# Reading a nanobody interface on a Dabb family protein, one replacement at a time

The target is a Dabb family protein from Acidimicrobiia, and the binder is a nanobody.

Target sequence: MIHHVVMFRFRDGVTDDQVTGMHRAITAMPDAIDTIVEYRCGADLDLTDGTWDYALVGSFRTWDDYEVYRDHPVHQSILSDVISPLVAEKARVQFET

Starting binder sequence: QVQLVESGGGLVRTGGSLRLSCAASGSSSFYIATKWYRQAPGLQREWIATINTFGFTKYASSVEGRFTGSRENEETVYLYLNNLEPEDTAVYYCEVLDILEAESYWGQGTQVTVSS

The predicted pose of the binder on its target:
Amino acid sequence: MIHHVVMFRFRDGVTDDQVTGMHRAITAMPDAIDTIVEYRCGADLDLTDGTWDYALVGSFRTWDDYEVYRDHPVHQSILSDVISPLVAEKARVQFET
Amino acid sequence: QVQLVESGGGLVRTGGSLRLSCAASGSSSFYIATKWYRQAPGLQREWIATINTFGFTKYASSVEGRFTGSRENEETVYLYLNNLEPEDTAVYYCEVLDILEAESYWGQGTQVTVSS
Repeated sequence: MIHHVVMFRFRDGVTDDQVTGMHRAITAMPDAIDTIVEYRCGADLDLTDGTWDYALVGSFRTWDDYEVYRDHPVHQSILSDVISPLVAEKARVQFET
Repeated sequence: QVQLVESGGGLVRTGGSLRLSCAASGSSSFYIATKWYRQAPGLQREWIATINTFGFTKYASSVEGRFTGSRENEETVYLYLNNLEPEDTAVYYCEVLDILEAESYWGQGTQVTVSS
């Protein structure tokens, strides 16, 4: 099982409504992309210092299945049209279980 | 399914302005952006603008500063074409990607003609 983990920090001036719209778009990906086994995402709880603003974890059976997700038109469109306008920084890690 | 209709094209003199509209109807309202393309005679279709559902806009360098996109609602966007030049003569198309269907939908296009 391949796990793809991403964290975002938002640009200055990003609103709660924009984050809600981004979250709605991100949570729709499992319905469009068959290779996603599990997909969890959400905004930071804002309960401790030093946290990032948003995270997602996607799980895939194989690396090839992750590559289908990575290159999928729905994923690419959400990344370019919704995420990139809102996000100042990304951090990523990928691990296997 | 989503159906798209472009309108607002026409004949205009150099330096003139037009407002294009893209109206989406039909199935799900779950698309994240409307994109504008144009195709001049003998050339490939060129991306020119993106207007996402939250009002963010991005433009190709060839039109930045002259073209402005705006969203009226989830179904309708406008593209304001200002300081038009003969090189802007093209058929203008809008496109949306329905996220839930993973399908792109295109309008039939609206002709813009800029005369010297």

Every structure and every binding outcome here comes from computation; none has been measured in a laboratory. Residues are numbered sequentially along each chain. "The parent" is the best design so far, and each variant is compared with it.

## 1. F54H

If we make F54H, do we lose predicted affinity? Phe54 is in the binder's CDR2, where its ring packs against Gln18 and Val82 of the target.

Prediction: Yes, affinity falls, and by a large margin. The parent stays as it was. The model gives no reliable placement for His54, so there are no new contacts to read. A likely reason is that histidine is more polar than phenylalanine and a poorer partner for Val82.

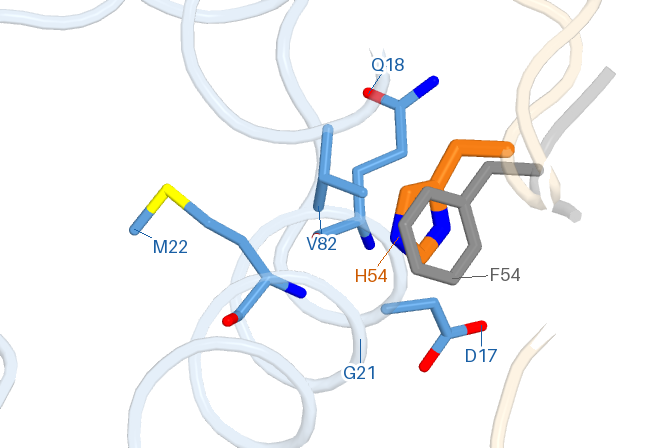
Close-up of F54H, with the old side chain in gray, the new one in orange, and target residues Asp17, Gln18, Gly21, Met22 and Val82 in blue. The close-ups each come from a single predicted structure, whose polar contacts are dashed; some don't hold up in repeat predictions, and the text doesn't count them.

## 2. I99V

Is the I99V variant worth synthesizing if the goal is a binder predicted to hold on more tightly? Ile99, in CDR3, packs against the target's Val74 and Ile78.

Prediction: Probably not; binding looks about the same, and Ile99 stays in the parent. Val99 makes only light contact with Ala28, Ala32, Val74 and Ile78. Valine is one carbon smaller but just as greasy, which may be why so little changes.

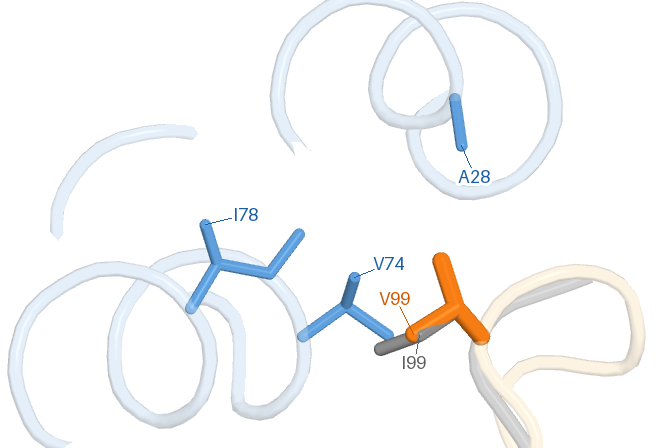
Close-up of I99V, with target residues Ala28, Val74 and Ile78.

## 3. I32V

True or false: I32V makes the binder a weaker predicted binder of the target. Ile32, in CDR1, packs against the target's Ser77, Ile78 and Val82.

Prediction: False, it becomes a stronger binder. I32V is carried forward into the parent. Val32 keeps its packing on Val82 but no longer packs on Ser77 or Ile78. Fewer contacts do not explain a gain, so the reason remains open.

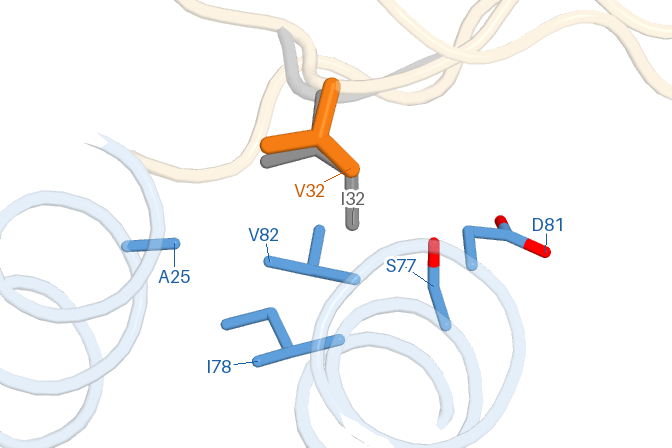
Close-up of I32V, with target residues Ala25, Ser77, Ile78, Asp81 and Val82.

## 4. F56M

Is the F56M variant predicted to strengthen or weaken binding? Phe56 sits in CDR2 and packs on Pro85 of the target.

Prediction: It is predicted to strengthen binding, and F56M joins the parent. Met56 packs on the target's Leu86 instead. Methionine is greasy like phenylalanine but more flexible, which may help it settle against this neighbor.

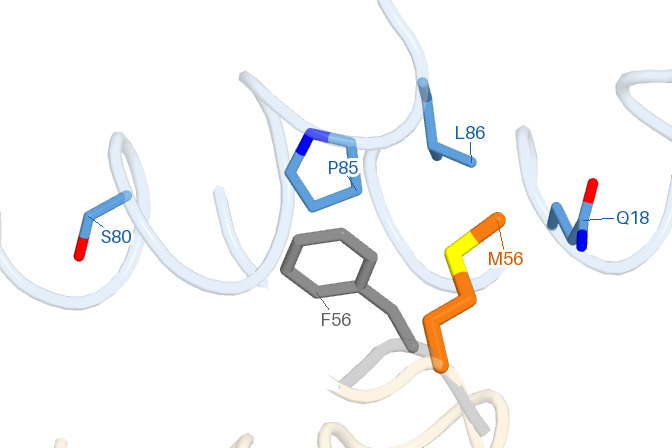
Close-up of F56M, with target residues Gln18, Ser80, Pro85 and Leu86.

## 5. F30E + T50S + F54W

Does F30E + T50S + F54W help or hurt? In CDR1, Phe30 packs on the target's Arg24, Ala25 and Ala28. In CDR2, Thr50 lightly touches Asp81, while Phe54 now packs on Gln18, Gly21, Val82 and Leu86.

Prediction: It hurts, and the parent is unchanged. Yet the modelled contacts look respectable: Glu30 forms a salt bridge with Arg24, Ser50 still grazes Asp81, and Trp54 keeps all four of Phe54's partners. The contacts do not explain the loss, and the three replacements cannot be judged separately.

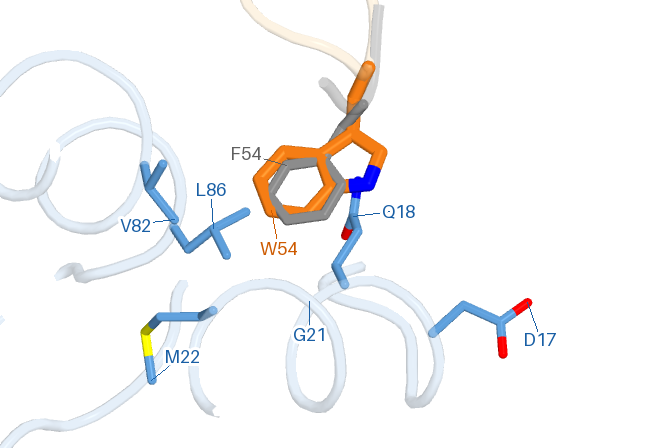
Close-up of F54W, with target residues Asp17, Gln18, Gly21, Met22, Val82 and Leu86.

## 6. F30L + N52K + I99Y

If we make F30L + N52K + I99Y, do we lose predicted affinity? Phe30 packs on the target's Arg24, Ala25 and Ala28. Asn52, in CDR2, uses its side chain to hydrogen-bond to the backbone of Asp81, and Ile99 packs on Val74 and Ile78.

Prediction: Yes, affinity falls sharply, and the parent stands. None of the three new side chains has a trustworthy position in the model. Changing three contact residues at once may simply disturb too much, but the result cannot say which replacement matters most.

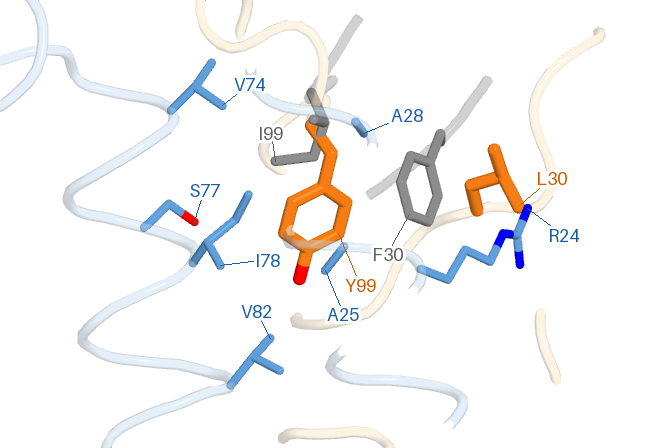
Close-up of F30L and I99Y, with the variant laid onto the earlier design's pose and target residues Arg24, Ala25, Ala28, Val74, Ser77, Ile78 and Val82.

## 7. F30L + L97V + I99N

Is the F30L + L97V + I99N variant worth synthesizing in the hope of stronger predicted binding? Phe30 and Ile99 have the contacts just described. Leu97, in CDR3, lightly touches the target's Pro73, Val74 and Ser77.

Prediction: No, it probably binds much worse, so the parent is kept. Again the model offers no dependable contacts for the new residues. Polar Asn99 is a plausible contributor, since Ile99 faces greasy Val74 and Ile78, but the replacements were not separated.

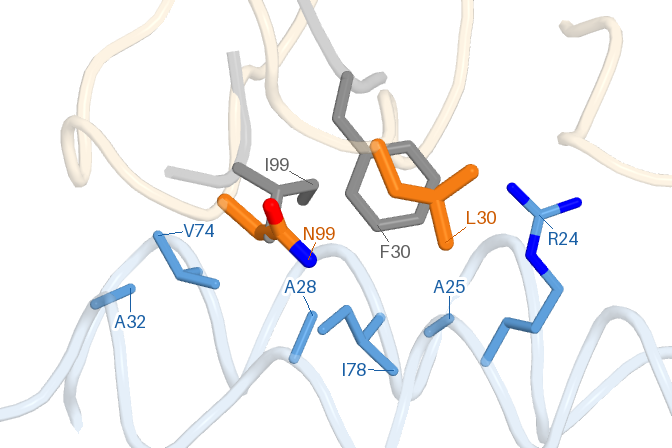
Close-up of F30L and I99N, with target residues Arg24, Ala25, Ala28, Ala32, Val74 and Ile78.

## 8. L97T

True or false: L97T makes the binder a weaker predicted binder of the target. Here Leu97, with its light touch on Pro73, Val74 and Ser77, is replaced alone.

Prediction: True, it becomes weaker. Leu97 remains in the parent. Thr97 has no lasting contact with the target. Threonine is shorter and more polar than leucine, so it probably gives up greasy contact here.

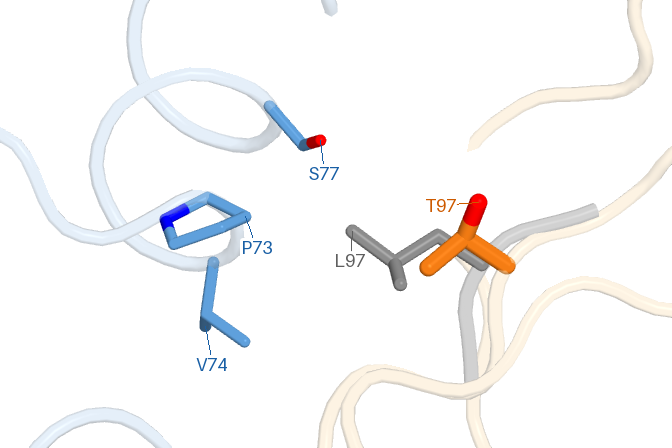
Close-up of L97T, with target residues Pro73, Val74 and Ser77.

## 9. F30Y + T53M + L100Y

Is the F30Y + T53M + L100Y variant predicted to strengthen or weaken binding? Phe30 packs on the target's Arg24, Ala25 and Ala28. Thr53, in CDR2, has no stable target contact, and Leu100, in CDR3, only brushes Ala28, Asp31 and Ala32.

Prediction: It is predicted to strengthen binding, and all three replacements enter the parent. Tyr30 keeps Phe30's packing and its side chain adds a hydrogen bond to the backbone of Ala25. Met53 packs on Gly21 and Val82, Tyr100 packs on Ala28 and Asp31, and the unchanged Leu97 now packs on Pro73. The larger side chains at 53 and 100 probably cover more of the target, though this variant alone cannot divide the credit.

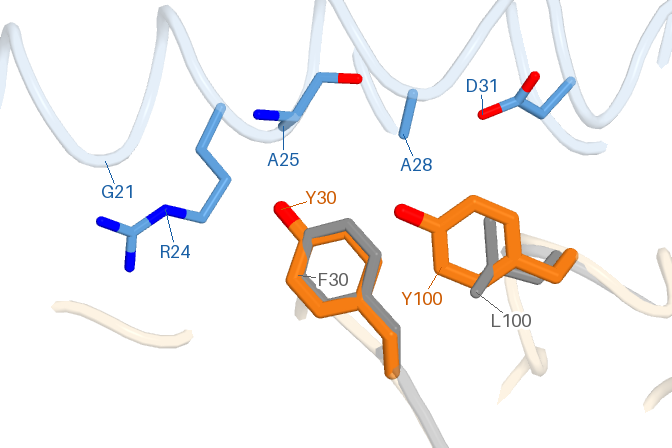
Close-up of F30Y and L100Y, with target residues Gly21, Arg24, Ala25, Ala28 and Asp31.

## 10. Y30I

Does Y30I help or hurt? Tyr30 packs on the target's Arg24, Ala25 and Ala28 and hydrogen-bonds to the backbone of Ala25.

Prediction: It hurts, and Tyr30 stays. Ile30 packs only on Arg24. Val32 gains packing on Ser77, but Met56 loses Pro85 and Leu97 loses Pro73. Isoleucine has no aromatic ring, and the smaller surface it offers is a likely reason for the loss.

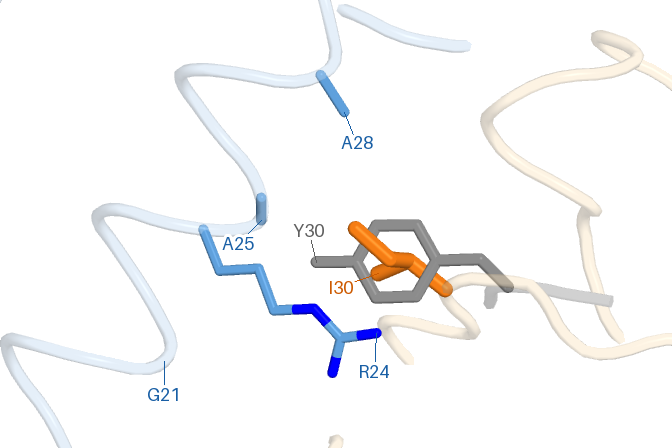
Close-up of Y30I, with target residues Gly21, Arg24, Ala25 and Ala28.

## 11. I99R

If we make I99R, do we lose predicted affinity? Ile99 packs on Val74 and Ile78 of the target.

Prediction: Yes, affinity falls a long way, and the parent keeps Ile99. Arg99 still packs on both residues, but Tyr30 loses Ala28 and Leu97 loses Pro73 and Val74. Placing a charge against a greasy patch is probably costly, even where contact survives.

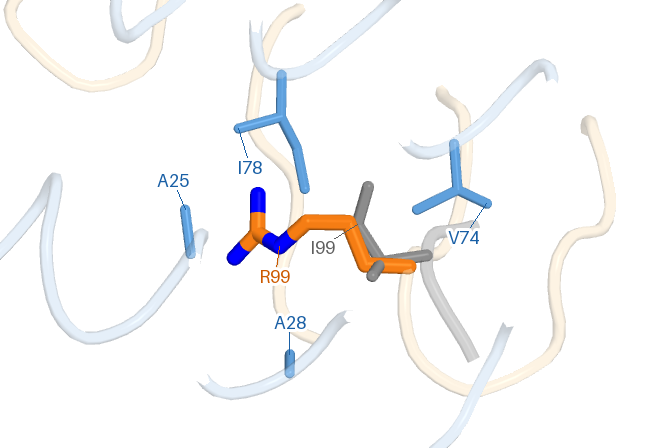
Close-up of I99R, with target residues Ala25, Ala28, Val74 and Ile78.

## 12. K35Y + N52E + L97E

Is the K35Y + N52E + L97E variant worth synthesizing if we want predicted binding to improve? Lys35, in CDR1, forms a salt bridge with the target's Asp81, and Asn52 hydrogen-bonds to that residue's backbone. Leu97 packs on Pro73 and Val74.

Prediction: No, it probably binds far worse, and the parent holds. The model cannot place the new side chains with confidence. K35Y removes the positive partner of Asp81 while N52E brings a negative charge near it, a likely source of trouble, though the three effects remain tangled.

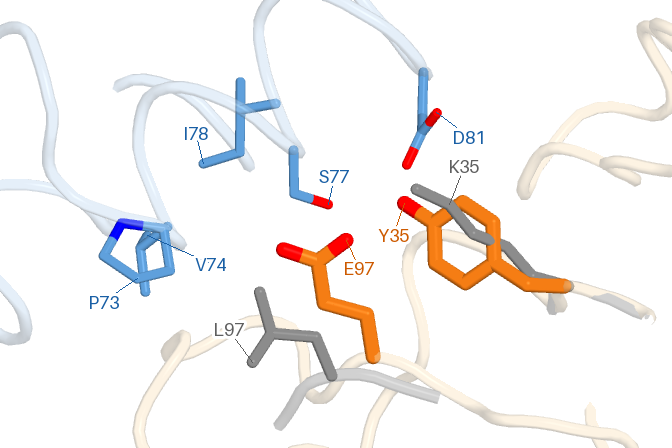
Close-up of K35Y and L97E, with the variant laid onto the earlier design's pose and target residues Pro73, Val74, Ser77, Ile78 and Asp81.

## 13. T50V

True or false: T50V makes the binder a weaker predicted binder of the target. Thr50 makes only slight contact with the target's Asp81.

Prediction: False; its binding barely shifts, and the parent keeps Thr50. Val50 touches Asp81 just as lightly. The two side chains are similar in size, and so marginal a contact probably has little influence.

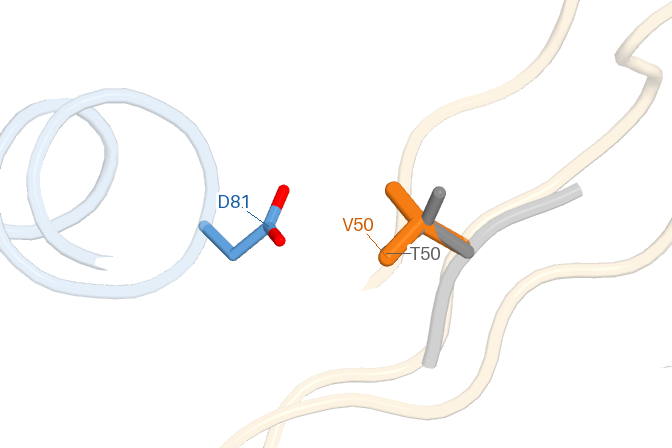
Close-up of T50V, with target residue Asp81.

## 14. F54T

Is the F54T variant predicted to strengthen or weaken binding? Phe54 packs on the target's Gln18, Gly21, Val82 and Leu86.

Prediction: It is predicted to weaken binding severely, and Phe54 stays. Thr54 has no well-defined position in the model. Threonine is much smaller and lacks a ring, so it probably cannot replace the broad greasy surface of phenylalanine.

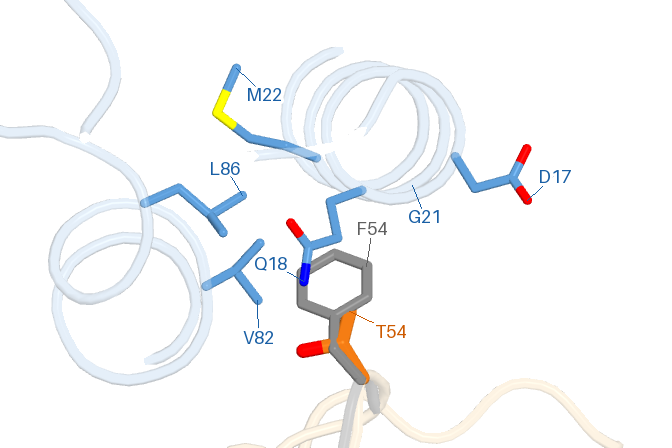
Close-up of F54T, with the variant laid onto the earlier design's pose and target residues Asp17, Gln18, Gly21, Met22, Val82 and Leu86.

## 15. L97F

Does L97F help or hurt? Leu97 packs on Pro73 and Val74 of the target.

Prediction: Neither; binding stays about the same, and the parent is unchanged. Phe97 keeps both contacts and adds Ser77. Both side chains are large and greasy, which may be enough at this position; the added contact brings no visible benefit.

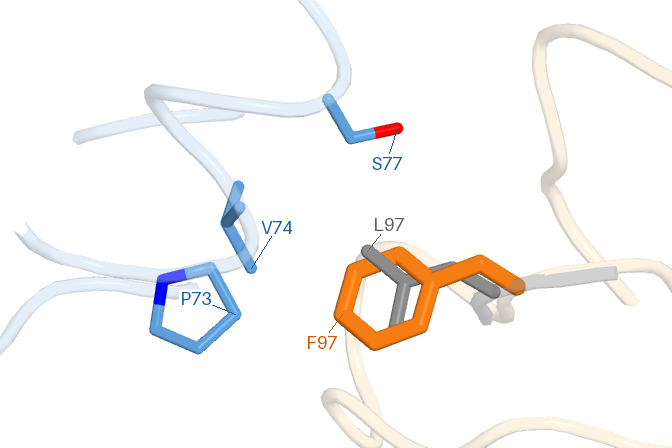
Close-up of L97F, with target residues Pro73, Val74 and Ser77.

## 16. Y30F

If we make Y30F, do we lose predicted affinity? Tyr30 packs on the target's Arg24, Ala25 and Ala28, and hydrogen-bonds to the backbone of Ala25.

Prediction: No, affinity is kept at about the same level, and Tyr30 remains in the parent. Phe30 retains the packing but loses the hydrogen bond, and Met56 no longer packs on Pro85. The aromatic ring therefore seems to matter more than the hydroxyl group.

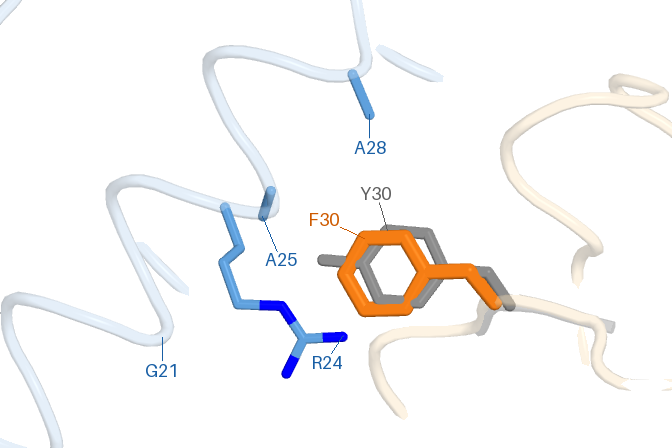
Close-up of Y30F, with target residues Gly21, Arg24, Ala25 and Ala28.

## 17. A102W

Is the A102W variant worth synthesizing if the aim is a stronger predicted binder? Ala102, in CDR3, lightly touches the target's His72 and Val74.

Prediction: No, it probably binds worse, so Ala102 is kept. Trp102 packs on His72, Pro73 and Val74, but Leu97 loses its packing on Pro73 and Val74. The bulky newcomer may be crowding out Leu97 rather than adding to it.

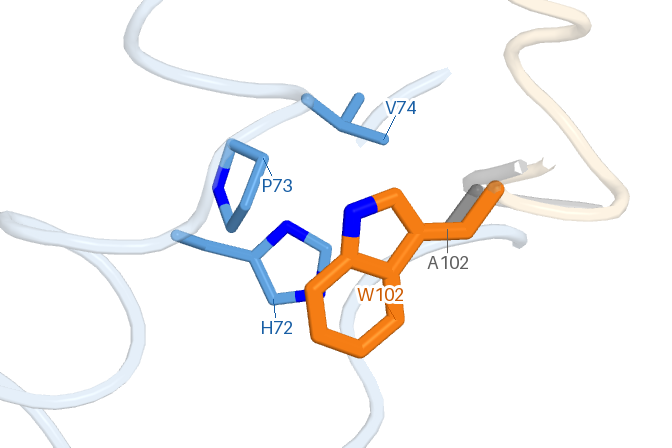
Close-up of A102W, with target residues His72, Pro73 and Val74.

## 18. F54R

True or false: F54R makes the binder a weaker predicted binder of the target. Phe54 packs on the target's Gln18, Gly21, Val82 and Leu86.

Prediction: True, it becomes much weaker, and the parent keeps Phe54. Arg54 has no clear placement. Its charge is probably a poor match for the greasy surface of Val82 and Leu86.

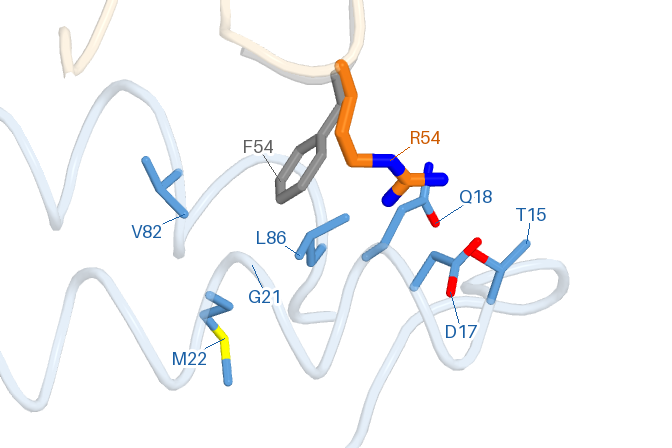
Close-up of F54R, with the variant laid onto the earlier design's pose and target residues Thr15, Asp17, Gln18, Gly21, Met22, Val82 and Leu86.

## The final design

The best design is the parent that emerged from F30Y + T53M + L100Y, which also carries I32V and F56M. It is predicted to bind far better than the starting design.

Final binder sequence: QVQLVESGGGLVRTGGSLRLSCAASGSSSYYVATKWYRQAPGLQREWIATINMFGMTKYASSVEGRFTGSRENEETVYLYLNNLEPEDTAVYYCEVLDIYEAESYWGQGTQVTVSS

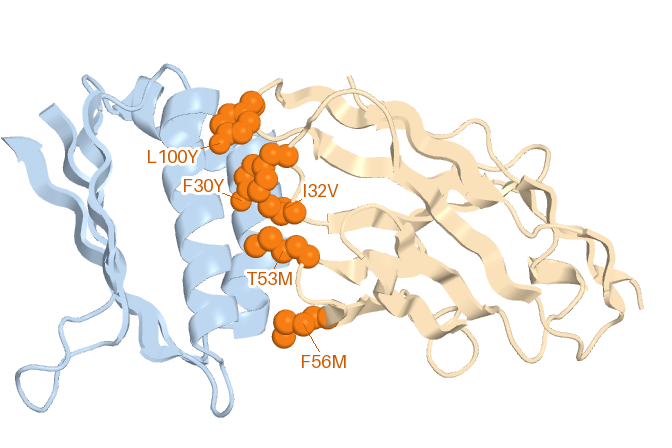
The whole final complex, with the target in pale blue, the binder in pale orange, and the side chains that differ from the start as orange spheres.

## What this target wants from a binder

The predictions favor a greasy, well-fitted surface against the target's helices, anchored by polar contacts at Asp81.

Position 54 is the most clearly demanding. Phenylalanine is favored there, while histidine, threonine and arginine each bring a large predicted loss. Tryptophan remains unsettled, because it was tried only alongside other replacements.

Position 30 wants an aromatic ring beside Arg24, Ala25 and Ala28. Tyrosine and phenylalanine look equivalent, and isoleucine is worse. That equivalence also suggests that the predicted gain from F30Y + T53M + L100Y comes mostly from Met53, Tyr100 or both, which were never tested apart.

In CDR3, position 99 suits a greasy, uncharged side chain against Val74 and Ile78: isoleucine and valine look alike, while arginine is strongly disfavored. Position 97 accepts leucine or phenylalanine but not threonine. Nearby, tryptophan at 102 is best avoided.

Valine at 32 and methionine at 56 are favored over the original residues, though the contacts do not explain the first gain. Position 50 tolerates threonine or valine.

Keeping Lys35 and Asn52 near Asp81 is sensible, but the evidence is indirect: they were replaced only in combinations. The broader caution is to avoid a charged or small polar side chain at positions 54, 97 and 99, where the binder meets greasy parts of the target, and not to assume that more contacts mean stronger predicted binding.